# Shaping a minibinder against BTG

The target was BTG from Parelaphostrongylus tenuis, possibly a single domain of the full protein. Its binding site was helical, running from Y2, K6 and V9 across a stretch between R22 and H38, with E77, I78, P124 and D125 also contributing.

Target sequence: MYTELKELVNFLALYLLGIVPRRPASLFICQLANHLVHRFRGCQWDINNPKKDEQRRIVRLKVSGFTDQLITLAATEIGLSAEEILECLPDNIFLYINPGEVYYRAGEGSPPVPIWTGKAGVDPDLT

Starting 64-residue binder: SKLEKEIAELFAELIEAAKNAPNMSKGVKLMAIETAQDWMEDDEVSKEEIIALLKDLIELVKRQ

Predicted complex (target, then binder):
Amino acid sequence: MYTELKELVNFLALYLLGIVPRRPASLFICQLANHLVHRFRGCQWDINNPKKDEQRRIVRLKVSGFTDQLITLAATEIGLSAEEILECLPDNIFLYINPGEVYYRAGEGSPPVPIWTGKAGVDPDLT
Amino acid sequence: SKLEKEIAELFAELIEAAKNAPNMSKGVKLMAIETAQDWMEDDEVSKEEIIALLKDLIELVKRQ
């Protein structure tokens, strides 16, 4: 889970690059990662069935005017404008994170675009 | 130097704060520590910027 989570939040960090200063961006990424871990602990993280609970882990960016509440929460907690963070992020993105894979869809029916694929499961204890 | 000593002391404080953060996962603690180390090793980052980051990471970890 650590590697997959790191790849997910680092993908988001690319959109902040050169727009949000490095220090607040780093704090935002760490805070968002912590919130996402707490959400994902409530899911079945099954390396033998990676798609299990996938729907509970989806991070949405600007989907019909909605962005994942953990993004705006983490931004506010660090003292950033949630609106400024949202302006950096792409529209209509569904982020998926499962054992051994991180990918996105640009629209719900669109083909998956890989962010990271690899070996699931040899990470620091996230619990 | 004075700034290098302060950095070393703040980094040790970050490690100690992470040990005492029961609601933060071990992986996220490691991510915070690795972020600090990456900045400390980056020639483009001033010592004052590293100190500011370390202070903010310590506060973030302590709030968990």
């Amino acid at each position: 889970m650590y590697t997959e989570l790191k790849e997910l939040v680092n993908f988001l960090a690319l959109y902040l690059l050169g727009i949000v200063p490095r220090r607040p961006a780093s704090l935002f990424i760490c805070q968002l990662a912590n919130h996402l871990v707490h959400r994902f602990r409530g899911c079945q993280w099954d390396i033998n069935n990676p798609k299990k609970d996938e729907q509970r882990r989806i991070v949405r960016l600007k989907v019909s005017g909605f962005t994942d509440q953990l993004i705006t929460l983490a931004a506010t907690e660090i003292g950033l404008s949630a609106e400024e963070i949202l302006e950096c992020l792409p529209d209509n993105i569904f982020l998926y994170i499962n054992p051994g894979e991180v990918y996105y869809r640009a629209g719900e029916g669109s083909p998956p675009v890989p962010i990271w694929t690899g070996k699931a499961g040899v990470d620091p204890d996230l619990t | 130097s004075k700034l290098e000593k302060e950095i070393a002391e703040l980094f040790a404080e970050l490690i100690e704060a992470a040990k005492n953060a029961p609601n933060m996962s071990k992986g996220v603690k490691l991510m915070a520590i690795e972020t600090a180390q990456d900045w400390m090793e980056d020639d483009e980052v001033s010592k004052e910027e590293i100190i500011a980051l370390l202070k903010d990471l310590i506060e973030l970890v302590k709030r968990q």

All structures and outcomes here were computed, and none was confirmed by experiment. Each round applied binder mutations to the running best and was judged against it.

## Round 1: L30Y and L60F

Binder L30, in helix 2, touched target Y2 and P124, while L60, in helix 3, touched target L27. The pair came out behind in the prediction. The tyrosine traded target P124 for L126, and the phenylalanine left L27 for C30 and Q31. Either ring may have fitted less well than leucine.

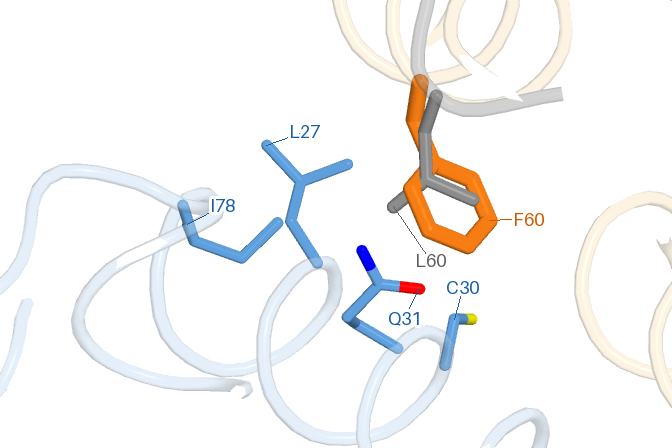
L60F near target L27, C30, Q31 and I78, with the old side chain gray, the new one orange and target residues blue. Here and below, any dashes link polar atoms that lie close in one sampled model; a bond that most other predictions lack is treated as absent in the text.

## Round 2: M31Y and L53F

Binder M31 (helix 2) lay against target Y2, K6, V9 and A33, and L53 (helix 3) against target R23. This variant came out ahead in the prediction and became the running best. The tyrosine exchanged target A33 for I29 and C30 and hydrogen-bonded to N10. The phenylalanine covered target S26 and L27, and binder W39 gained a hydrogen bond to S26. Fuller packing probably helped, though neither mutation was isolated.

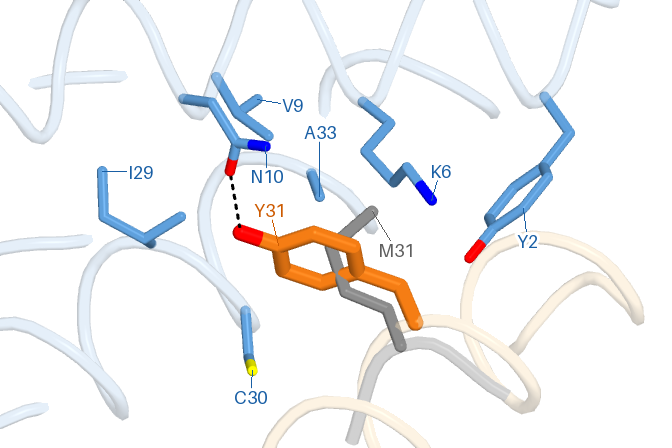
M31Y among target Y2, K6, V9, N10, I29, C30 and A33.

## Round 3: L57A and Q64M

Binder L57 (helix 3) rested on target L27, and the terminal Q64 hydrogen-bonded to target Q31 and N34. The prediction put the variant far behind, with no reliable placement on the target. Shortening a hydrophobic contact, removing a hydrogen-bonding amide, or both could have been responsible.

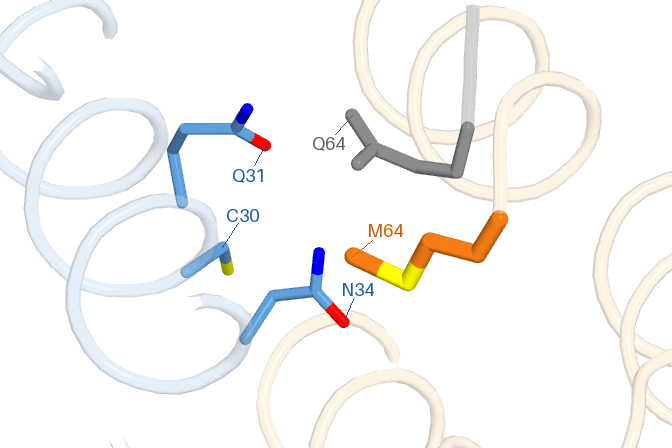
Q64M with target C30, Q31 and N34.

## Round 4: N23M and Q64H

Binder loop residue N23 bonded through its backbone to target H38, while Q64 bridged target Q31 and N34. Together the mutations came out behind. The backbone bond survived, but histidine reached only N34, and binder L60 lost target L27 and I78. The binder's end may have sat less snugly.

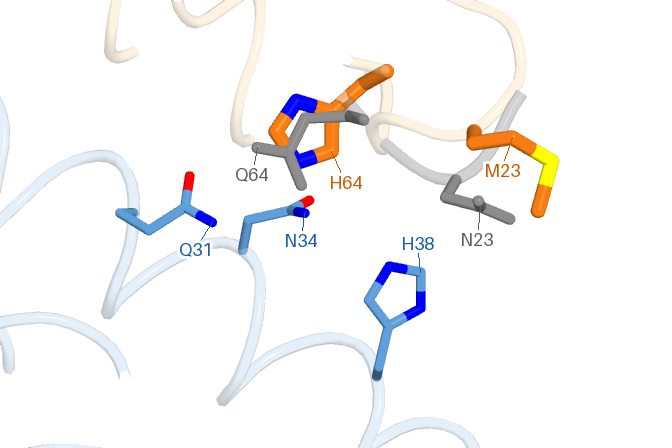
Q64H and N23M with target Q31, N34 and H38.

## Round 5: S25L and K26T

Binder S25, in a loop, touched target V37, and the backbone of K26 (helix 2) bonded to target D125. The variant fell behind in the prediction. Leucine added target R41, while threonine met L126 without the D125 bond, a polar link that the new packing perhaps could not replace.

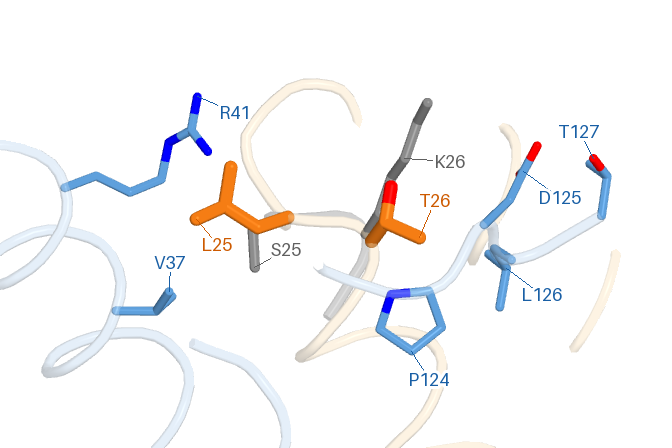
S25L and K26T near target V37, R41 and P124 to T127.

## Round 6: V28Q

Binder V28 (helix 2) sat against target N34 and V37. Glutamine came out behind. It hydrogen-bonded to target H38 and the N34 backbone, but binder N23 and Q64 lost their own bonds to those residues. The longer side chain seemingly displaced existing partners.

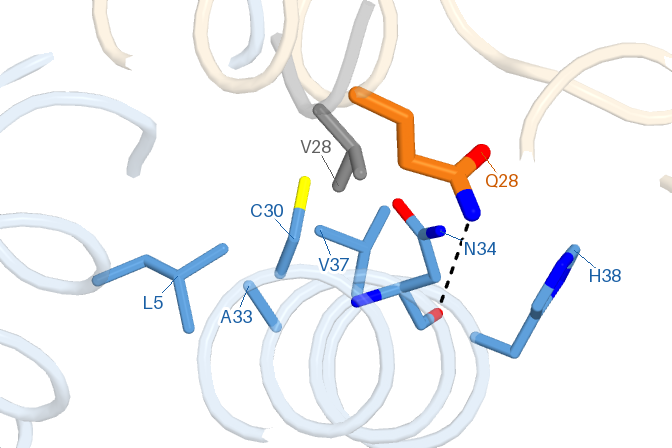
V28Q with target L5, C30, A33, N34, V37 and H38.

## Round 7: Y31V and L60F

Binder Y31 spanned target Y2, K6, V9, N10, I29 and C30, while L60 touched target L27, Q31 and I78. The pair landed far behind, and its predicted position was uncertain. Valine plausibly lacked the reach to fill that patch, although L60F had also featured in round 1's setback.

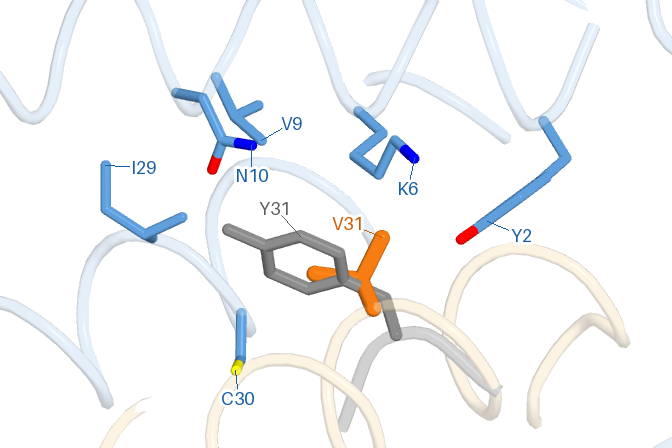
Y31V with target Y2, K6, V9, N10, I29 and C30.

## Round 8: M24L

Binder loop residue M24 leaned on target N34. The prediction placed leucine behind. It kept that contact, while distant binder L60 lost target L27. The local contacts offered no clear explanation.

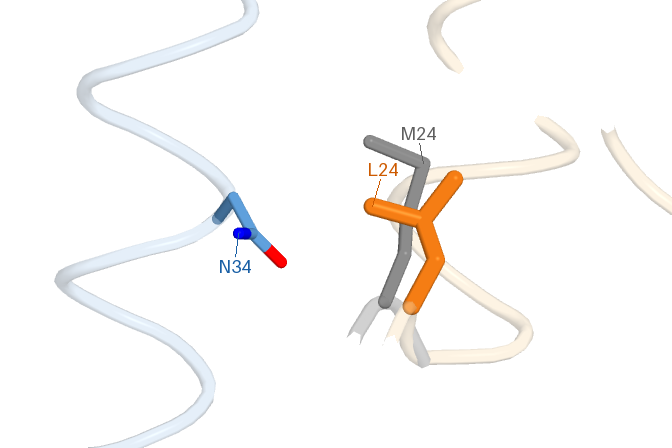
M24L beside target N34.

## Round 9: L30M and E34A

Binder L30 touched target Y2, and E34 (helix 2) made a hydrogen bond to Y2 and a salt bridge with target K6. The variant came out about level, so the running best stayed. Methionine added target P124, while alanine made no lasting contact. Either the salt bridge mattered little or the extra packing offset its loss.

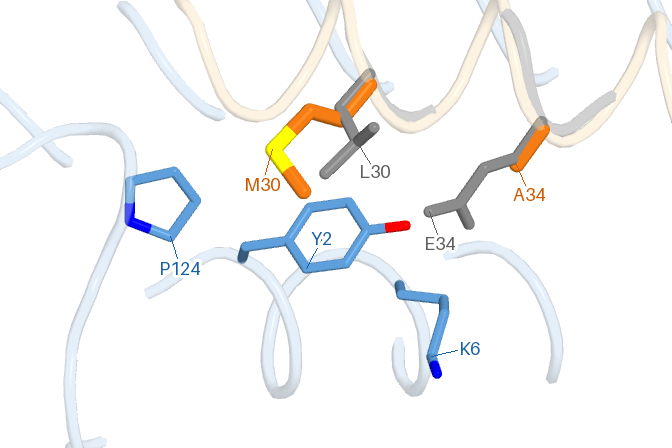
L30M and E34A with target Y2, K6 and P124.

## Round 10: D56L and R63N

In helix 3, binder D56 formed a salt bridge with target R23 and touched L27, while R63 only grazed target E77 and I78. This pair came out far behind, without a dependable binding position. Removing the charge partner of R23 was the likelier cause, but was not tested alone.

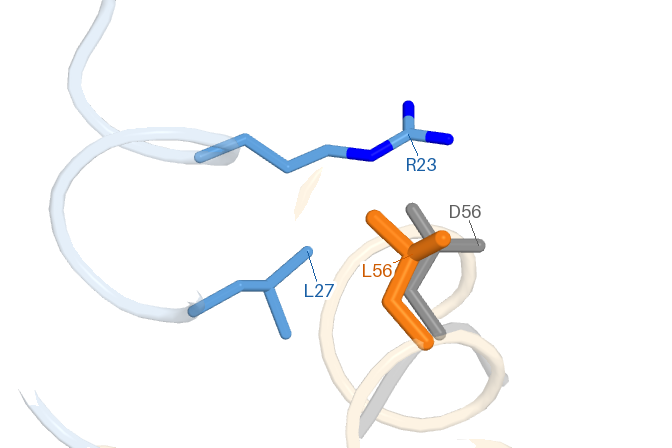
D56L with target R23 and L27, the variant overlaid on the earlier design's pose.

## Round 11: M24H and D38E

Binder M24 contacted target N34, and D38 (helix 2) just brushed target R22. The variant ended up behind in the prediction. The glutamate remained marginal, while the histidine and binder N23 turned to target R41. Bonds from binder N23 to target H38 and from binder W39 to target S26 disappeared, suggesting an unfavorable shift.

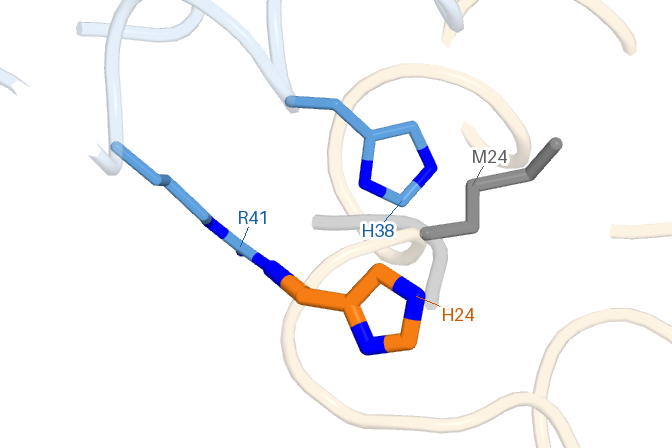
M24H with target H38 and R41, the old binder overlaid on the new pose.

## Round 12: L30K

Binder L30 lay against target Y2. Lysine came out ahead in the prediction and joined the running best. It still touched Y2, while binder Y31 no longer did, so contacts did not explain the gain. Possibly lysine's carbon chain supplied the packing while its charged tip suited the solvent.

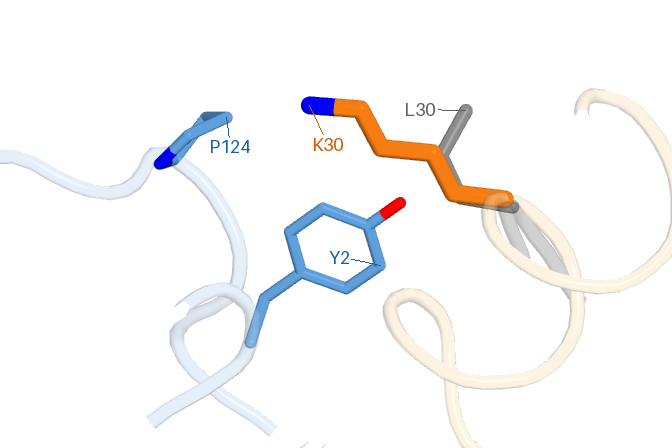
L30K with target Y2 and P124.

## Round 13: E13K and Y31M

Binder E13 (helix 1) had no persistent target contact, whereas Y31 covered target K6, V9, I29 and C30 and bonded to N10. The combination came out behind. The lysine stayed off the interface, and methionine touched target Y2, L5, K6 and A33. Either the lost N10 bond or the charge reversal might have been costly.

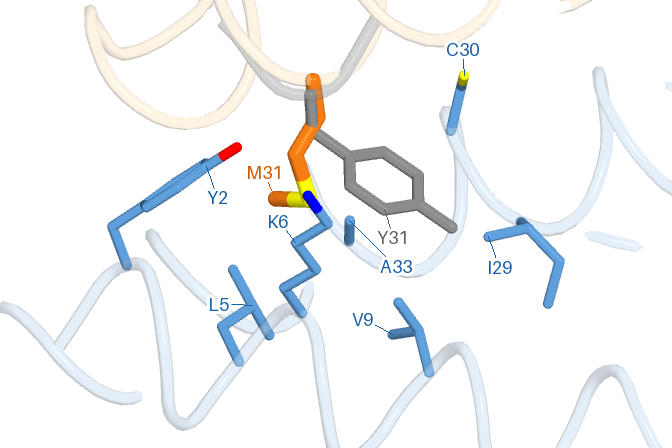
Y31M with target Y2, L5, K6, V9, I29, C30 and A33.

## Round 14: V28L

Binder V28 again faced target N34 and V37. Leucine came out far behind in the prediction. It traded V37 for target A33, and binder L60 lost target I78. Since glutamine had also trailed, space here was probably tight.

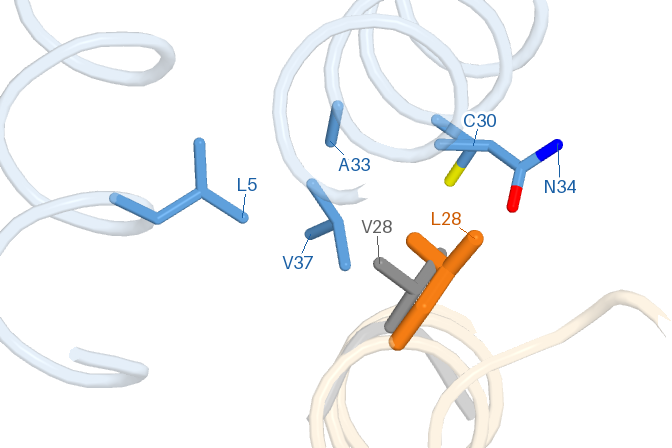
V28L with target L5, C30, A33, N34 and V37.

## Round 15: V28W and V45N

Binder V28 met target N34 and V37, while loop residue V45 scarcely reached target R22. The prediction left this variant far behind. Tryptophan lay on target C30, A33 and N34 and bonded to the C30 backbone, and asparagine bonded to R22. Crowding at binder position 28 may have outweighed these additions.

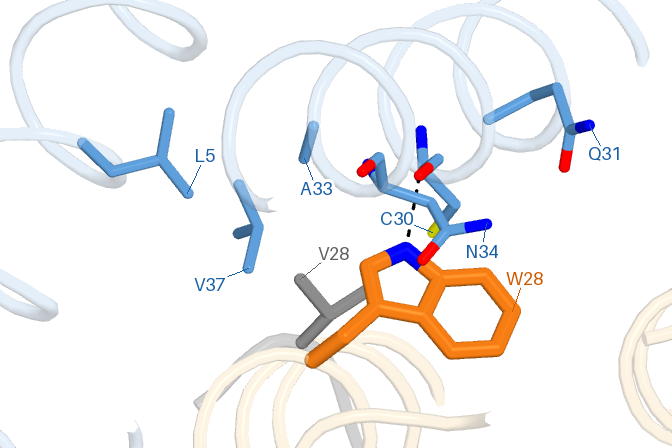
V28W with target L5, C30, Q31, A33, N34 and V37.

## Round 16: F53W

Binder F53 covered target R23, S26 and L27. Tryptophan fell far behind. It moved onto target R22 and R23, and binder W39 lost its contacts with R22, R23 and S26. The larger ring apparently competed with its neighbor for the same surface.

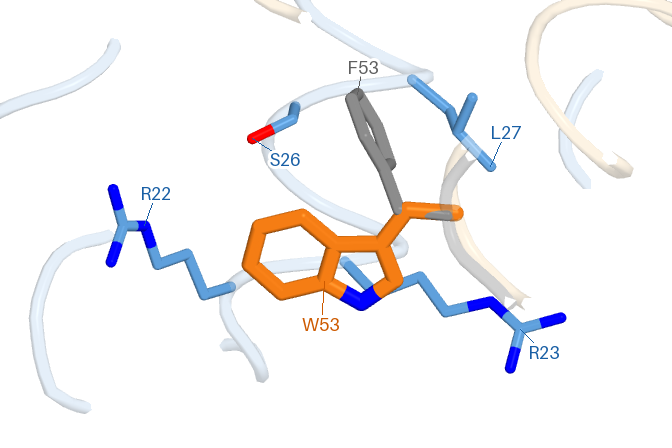
F53W with target R22, R23, S26 and L27.

## Round 17: K30L and Y31F

Binder K30 touched target Y2, and Y31 lay across target K6, V9, I29 and C30 with its bond to N10. The pair came out behind. Leucine kept Y2, and phenylalanine added target Y2 and A33 but lacked the hydroxyl for N10. Undoing round 12 could alone have accounted for the result.

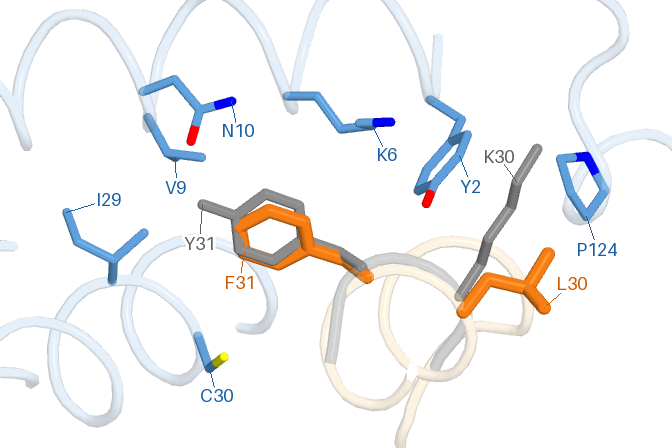
Y31F and K30L with target Y2, K6, V9, N10, I29, C30 and P124.

## Round 18: V28G and Y31M

Binder V28 rested on target N34 and V37, and Y31 occupied the patch around target K6 and N10. This pair came out ahead in the prediction and became the running best. Glycine hardly touched the target, methionine met target Y2, K6, C30 and A33, and binder S25 gained hydrogen bonds to N34. Removing the valine side chain perhaps let the loop approach, although glycine was never tested alone.

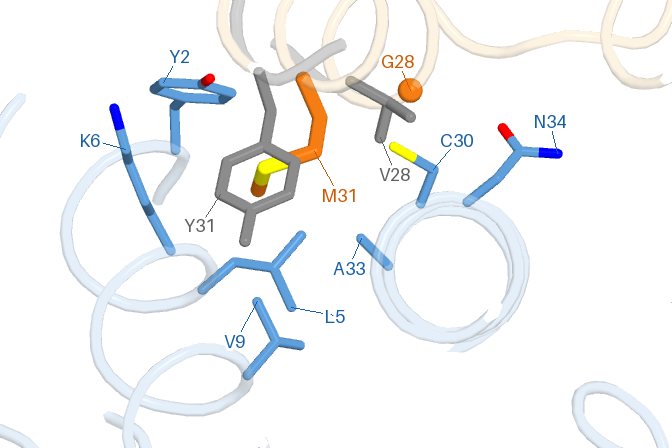
Y31M and V28G with target Y2, L5, K6, V9, C30, A33 and N34.

## The final design

The round 18 design was the overall best, far ahead of the start and with a confidently predicted interface. It carried V28G, L30K and L53F, with position 31 back at methionine.

Final sequence: SKLEKEIAELFAELIEAAKNAPNMSKGGKKMAIETAQDWMEDDEVSKEEIIAFLKDLIELVKRQ

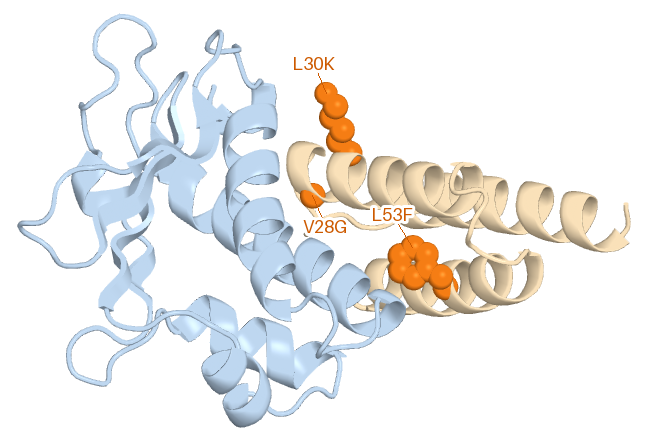
The final complex, with the target pale blue, the binder pale orange and side chains differing from the start as orange spheres.

## What this target wants

The predictions favored binder W39 and F53 sharing target R23 and S26, with acidic D42 and D56 facing target R22 and R23, and leucines 57 and 60 on target L27. In helix 2, they favored lysine at 30 beside target Y2 and a long side chain at 31, either tyrosine or, alongside glycine at 28, methionine. Binder S25 and Q64 supplied polar partners for target N34, while the need for binder E34 remained unsettled.

The clearest things to avoid were side chains larger than valine at binder position 28 and tryptophan at 53. Shrinking positions 31 or 57, or removing the charge at 56, accompanied large predicted losses, though only in paired mutations.